# Editing a minibinder against a Caldicellulosiruptor DUF86 protein

The target is a DUF86 domain-containing protein from Caldicellulosiruptor.

Target sequence: MNEKYLEIVQKINELTSTMSEAFDHIMNVQIPQLRFEDSFYLLNDIIEAFFSISSALRVVQDEFDIESLQNTGNEFQERLSELLQMYKQPEAEKLLAKYQNEIMPVYEKWQRHLLSTINRYQA

Starting minibinder: MKELIEELEKFLKKKEKEGKLSAREALRIVRFLIENFDLDEEEAKELKNFAFDFLLEYIIDYMKKFR

Structure prediction before any mutation:
Amino acid sequence: MNEKYLEIVQKINELTSTMSEAFDHIMNVQIPQLRFEDSFYLLNDIIEAFFSISSALRVVQDEFDIESLQNTGNEFQERLSELLQMYKQPEAEKLLAKYQNEIMPVYEKWQRHLLSTINRYQA
Amino acid sequence: MKELIEELEKFLKKKEKEGKLSAREALRIVRFLIENFDLDEEEAKELKNFAFDFLLEYIIDYMKKFR
């Protein structure tokens, strides 16, 4: 394992931690306070982090479980696209339900898969 | 206000063309305009709404490219 790989793993861990904190803030603070524009901007930070991780993974794409991780990532991306459409007419109850019932399950599945893949390669 | 919205749109399209458009960049431009032109609360809201609509369409299109 070389130093470049370790840097990429550290970057991925930092980004996913930030994404998790951002989701919590959106669901527990911003949407309940009807701060939809603020939550939209934080959602954009989450999306940028997701694509940064995707780009970093291409650097180390010798991973043996690439298809499965891509499928999980695609599911997360599809739910994010649906969520973005809801921001055209934001409603607190509908947004909160979308985040809690659809976004978080697919995000947590992708996150667990991603981290398991990275740690398995090092082990 | 029409002139400022046109300038904001010009900047956002430039950043989009360069592949550098982000929510943070859009907000930075809006804040710069509000402060340099001493915009009142309603004028500032108008610029913020335009940037929001622009970003929403941009991000939706961007997400479609990475499927």

All structures and outcomes here are computed predictions, and none reflects a measured affinity.

## Round 1: F66Q

Binder F66, at the end of helix 3, rests against target F51. What happens when glutamine replaces its aromatic ring?

The edit is predicted to be beneficial, so this design becomes the template, the running best on which further edits are made. Q66 still meets F51, and binder I59 gains contact with target F40. A long side chain with a polar tip may suit this helix end better than a wholly hydrophobic one.

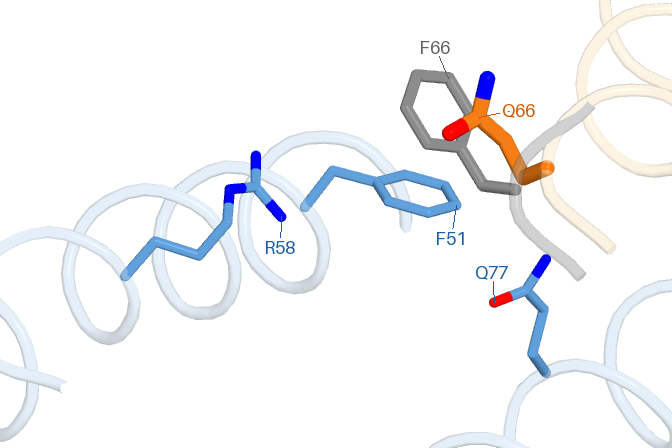
F66Q beside target F51, R58 and Q77, with the old side chain gray, the new one orange and target residues blue. Here and below, any dashes link polar atoms that lie close in one sampled model; only those that persist from model to model count as bonds in the text.

## Round 2: A23S

In helix 2, binder A23 touches target Y41 and N44. Is serine's extra hydroxyl welcome here?

The design ranks better and becomes the template. S23 stays against Y41 and forms a hydrogen bond to N44, a likely source of the gain. Elsewhere, binder I59 trades target F40 and I47 for N44, and binder R67 gains a hydrogen bond to target S81.

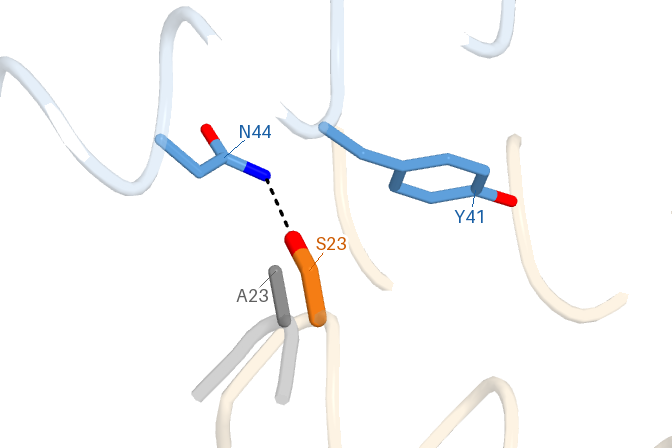
A23S with target Y41 and N44.

## Round 3: I60E

Binder I60 in helix 3 lies against target L84. Can a negatively charged glutamate take its place?

Predicted affinity is far lower, and the template keeps I60. The variant cannot be placed reliably on the target, perhaps because a charge is a poor partner for leucine's hydrocarbon surface.

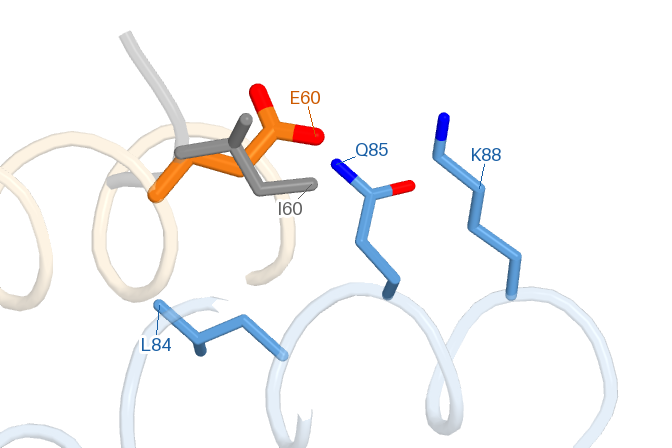
I60E laid onto the earlier design's pose, with target L84, Q85 and K88.

## Round 4: Q66S

Binder Q66 contacts target F51 from the end of helix 3. Would serine, also polar but smaller, serve as well?

This edit is expected to hurt badly, so Q66 stays. No dependable binding arrangement emerges. Serine is probably too short to cover F51 as glutamine and phenylalanine do.

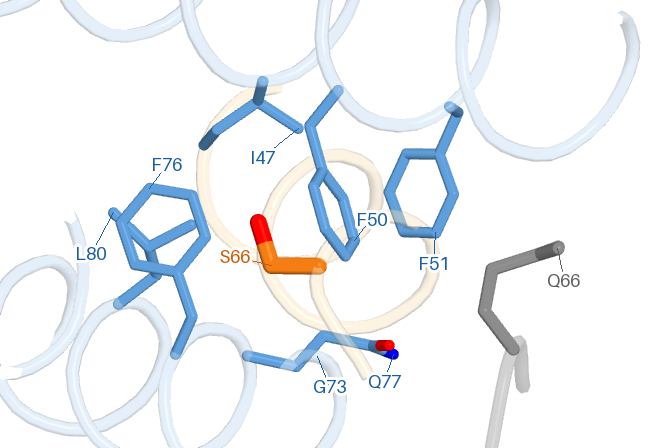
Q66S overlaid on the earlier pose, with target F51, Q77 and neighboring residues.

## Round 5: L56I

From helix 3, binder L56 nestles among target F40, L84, Y87 and K88. Does switching to its isomer, isoleucine, matter?

The variant ranks worse and is set aside. I56 keeps the same partners, while binder I60 gains target Q85, binder M63 gains target S81, and binder R67 loses its hydrogen bond to S81. These contacts do not clearly explain the drop, though isoleucine's shape may fit less comfortably.

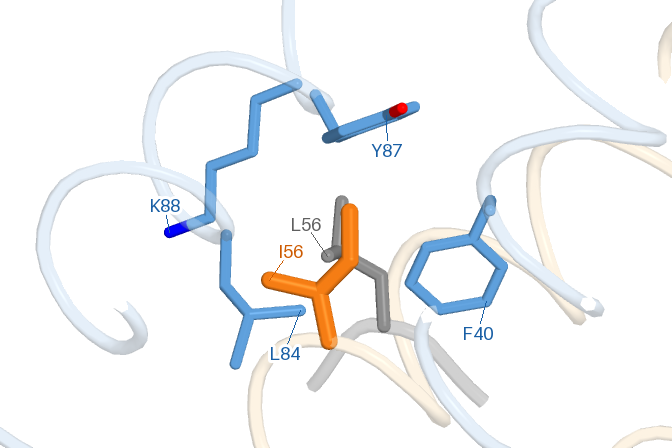
L56I among target F40, L84, Y87 and K88.

## Round 6: E57R

Binder E57 in helix 3 forms a salt bridge with target K88. What follows when arginine reverses its charge?

The reversal is predicted to be strongly deleterious, and E57 is retained. The binder's position becomes uncertain, plausibly because attraction to K88 gives way to repulsion between positive charges.

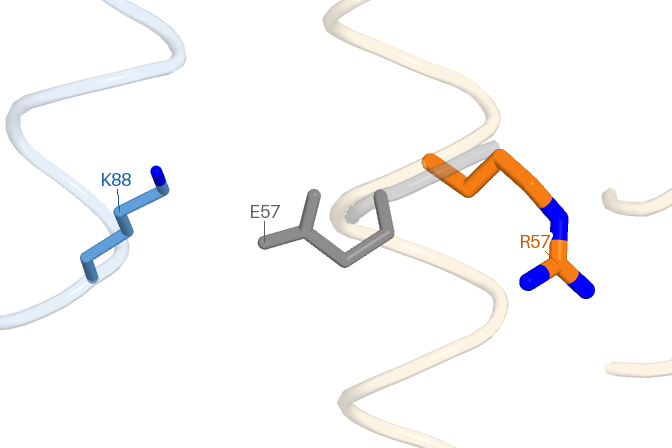
E57R superimposed on the earlier pose, beside target K88.

## Round 7: Y62R

Binder Y62, also in helix 3, leans on target F51. Can arginine's long chain and flat, charged tip stand in for the ring?

The design ranks far worse, leaving the template unchanged. With no trustworthy model of the complex, the new contacts are unknown, but F51 likely prefers an aromatic neighbor here to a flexible cation.

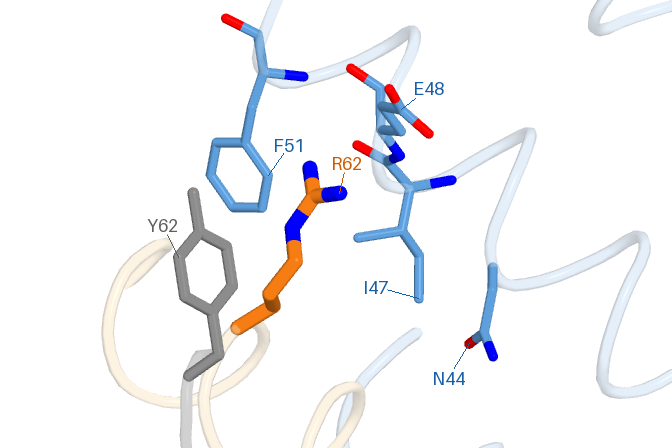
Y62R laid onto the earlier pose, with target N44, I47, E48 and F51.

## Round 8: L27I

In helix 2, binder L27 touches target Y41. How does the similarly hydrophobic isoleucine fare?

It is expected to reduce affinity sharply, so L27 remains. The prediction does not settle on a bound geometry. Isoleucine branches closer to the backbone, which may spoil the fit against Y41 or disturb the helix.

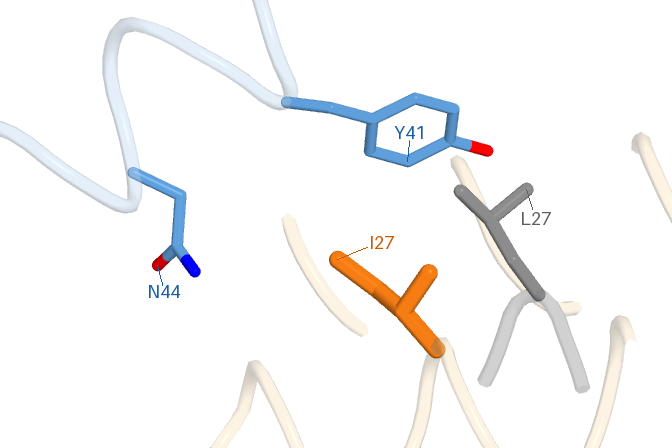
L27I near target Y41 and N44.

## Round 9: S23D

Binder S23 in helix 2 touches target Y41 and hydrogen bonds to target N44. Could aspartate, a good hydrogen bond acceptor, do the same job?

Predicted affinity is much lower, and serine stays. The variant has no reliable placement. Since alanine and serine both fit, the site may be too tight for aspartate or unable to accommodate its charge.

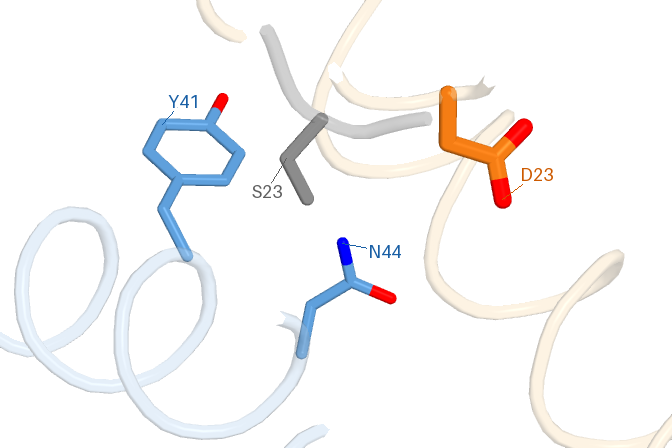
S23D beside target Y41 and N44.

## Round 10: Q66V

Back at the end of helix 3, binder Q66 meets the ring of target F51. Would hydrophobic valine suit that partner?

Valine ranks far worse and is dropped. How this variant would sit on the target is unclear. Like serine, valine is short, suggesting that reach matters more here than polarity.

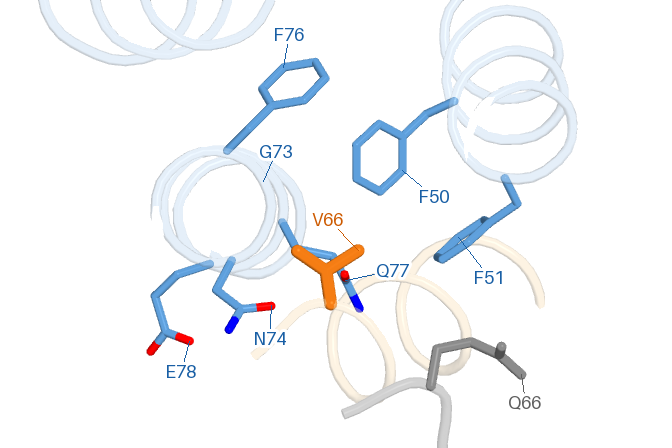
Q66V overlaid on the earlier pose, with target F51, Q77 and surrounding residues.

## Round 11: F52M

Binder F52 in helix 3 presses against target E37, F40 and Y87. Can flexible, nonpolar methionine fill that space?

The edit is predicted to be highly deleterious, so the template retains F52. No convincing complex results, possibly because a slender chain cannot reproduce the ring's broad surface.

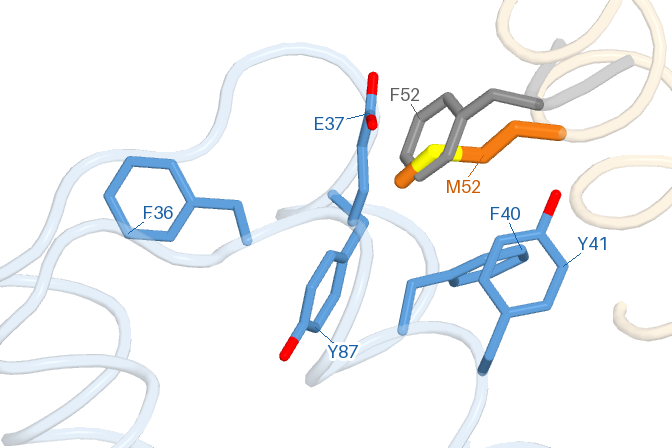
F52M with target F36, E37, F40, Y41 and Y87.

## Round 12: I60Q

Binder I60 still contacts target L84 from helix 3. What about glutamine, which resembles glutamate without the charge?

Glutamine is also expected to hurt greatly and is not kept. The binding mode is again unresolved. Charge alone therefore seems unlikely to explain round 3, and lost hydrophobic packing could account for both results.

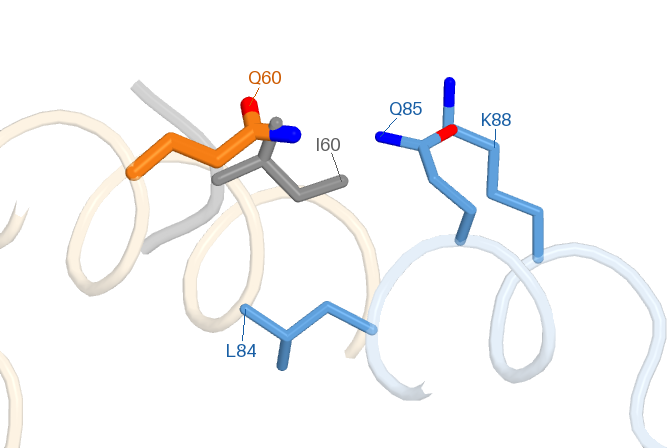
I60Q near target L84, Q85 and K88.

## Round 13: S23A and I60L

Binder S23 in helix 2 touches target Y41 and hydrogen bonds to N44, while binder I60 in helix 3 meets target L84. What if the first returns to alanine and the second becomes leucine?

Together they are expected to reduce affinity, and neither is carried forward. A23 touches Y41 and N44 without the hydrogen bond, L60 reaches target L84 and Q85, and binder R67 loses its bond to target S81. Losing the serine is a plausible cost given round 2, but leucine's own effect is not isolated.

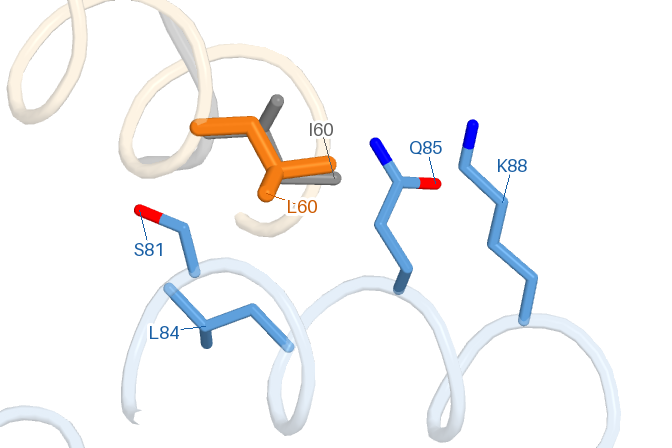
I60L with target S81, L84, Q85 and K88.

## Round 14: F52H

Binder F52 lies against target E37, F40 and Y87. Is histidine, which keeps an aromatic ring at this helix 3 position, a close enough match?

The variant ranks much worse, and F52 stays. Its docking is too uncertain to read contacts from. Taken with methionine, the smaller, more polar histidine suggests that this site wants a ring that is both large and hydrophobic.

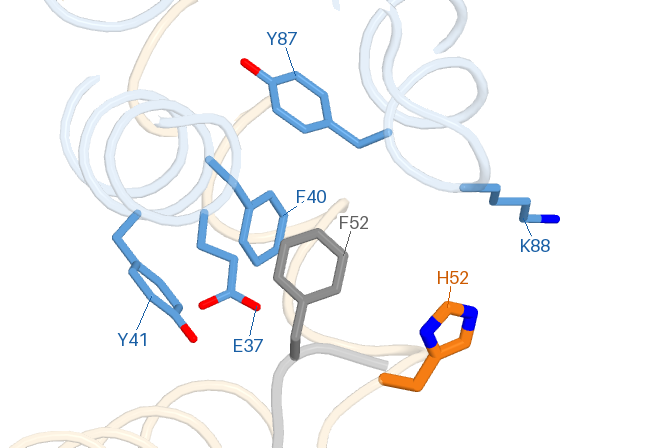
F52H superimposed on the earlier pose, with target E37, F40, Y41, Y87 and K88.

## Round 15: L55I

Binder L55 in helix 3 rests on target F40. How does this position respond to isoleucine?

The edit is predicted to be neutral, and the template keeps leucine. I55 still touches F40, which apparently accepts either shape here. Binder R67 loses its hydrogen bond to target S81, hinting that this bond contributes little.

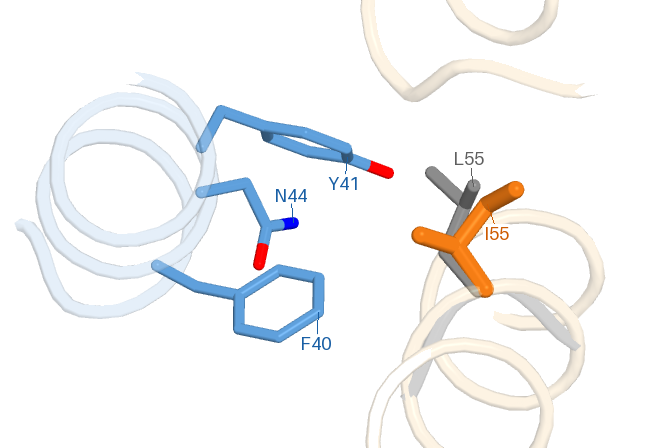
L55I beside target F40, Y41 and N44.

## Round 16: K48R and R67Q

Binder K48 in helix 3 has no consistent target contact, and binder R67 in the terminal loop hydrogen bonds to target S81. What comes of pairing arginine at 48 with glutamine at 67?

Predicted affinity is higher, and both edits enter the template. R48 only grazes target E37 and Y41, Q67 brushes target Q77 in place of the S81 bond, and binder E57 loses its salt bridge to target K88. The contacts do not explain the gain, and neither edit can be credited alone.

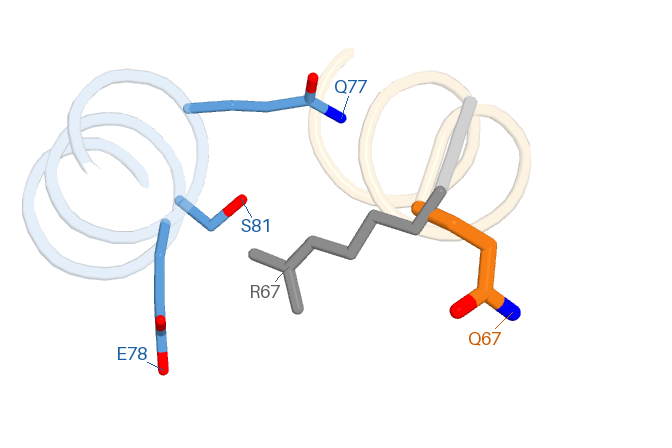
R67Q near target Q77, E78 and S81.

## Round 17: L55A

In the current template, binder L55 touches both target F40 and Y41. Is alanine, small and favorable in helices, enough at this helix 3 position?

The edit is expected to reduce affinity greatly, so L55 is kept. A55 still meets F40, but both it and binder S23 lose Y41, while binder M63 gains target I47. Leucine's bulk probably helps keep the interface closed around Y41.

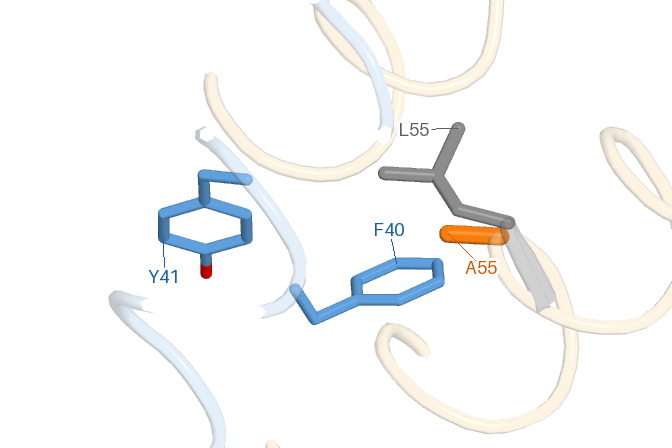
L55A with target F40 and Y41.

## Round 18: I59M

Binder I59 in helix 3 contacts target N44 and L84. What does a longer, unbranched methionine do here?

It is expected to enhance affinity and joins the template. M59 keeps both partners and adds target I47, while binder I60 shifts from target L84 to Q85. The extra reach likely fills the space between the target's helices more completely.

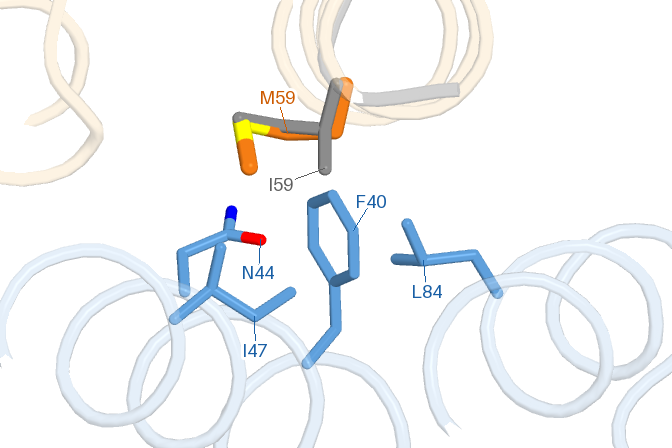
I59M among target F40, N44, I47 and L84.

## What this target wants from a binder

The best design is the one from round 18, carrying A23S, K48R, I59M, F66Q and R67Q. It ranks far better than the start, and its interface is predicted with confidence.

Final sequence: MKELIEELEKFLKKKEKEGKLSSREALRIVRFLIENFDLDEEEAKELRNFAFDFLLEYMIDYMKKQQ

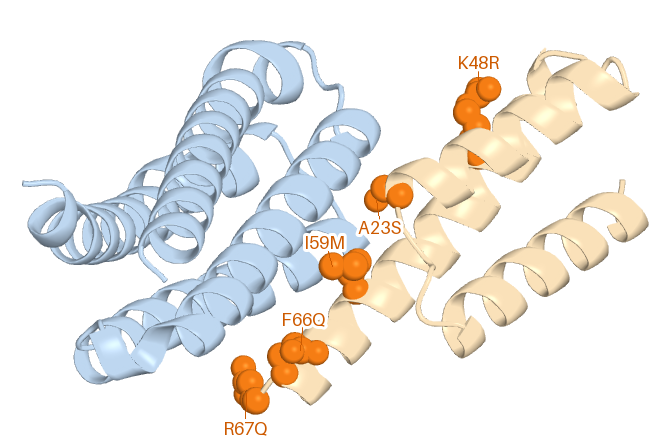
The final complex, with the target pale blue, the binder pale orange and side chains that differ from the start as orange spheres.

The predictions favor a largely hydrophobic face on binder helix 3. Around target F40, they prefer phenylalanine at binder position 52, leucine or isoleucine at 55, and leucine at 56. Further along, they favor methionine at 59, reaching target I47 and L84, and a nonpolar residue such as isoleucine at 60. Binder M63 also makes broad contact here, though it is never varied. Target F51 is best served by tyrosine at binder position 62 and a long side chain at 66, preferably glutamine.

On binder helix 2, the predictions favor a small, uncharged serine at 23 to hydrogen bond with target N44, and leucine at 27 against target Y41. Binder R48 and Q67 are supported only as a pair.

The same predictions argue against short side chains at binder positions 55 and 66, polar ones at 60, methionine or histidine at 52, and aspartate at 23. They also disfavor arginine at 62 or 57, even though the salt bridge from 57 appears dispensable, and isoleucine in place of leucine at 27 or 56.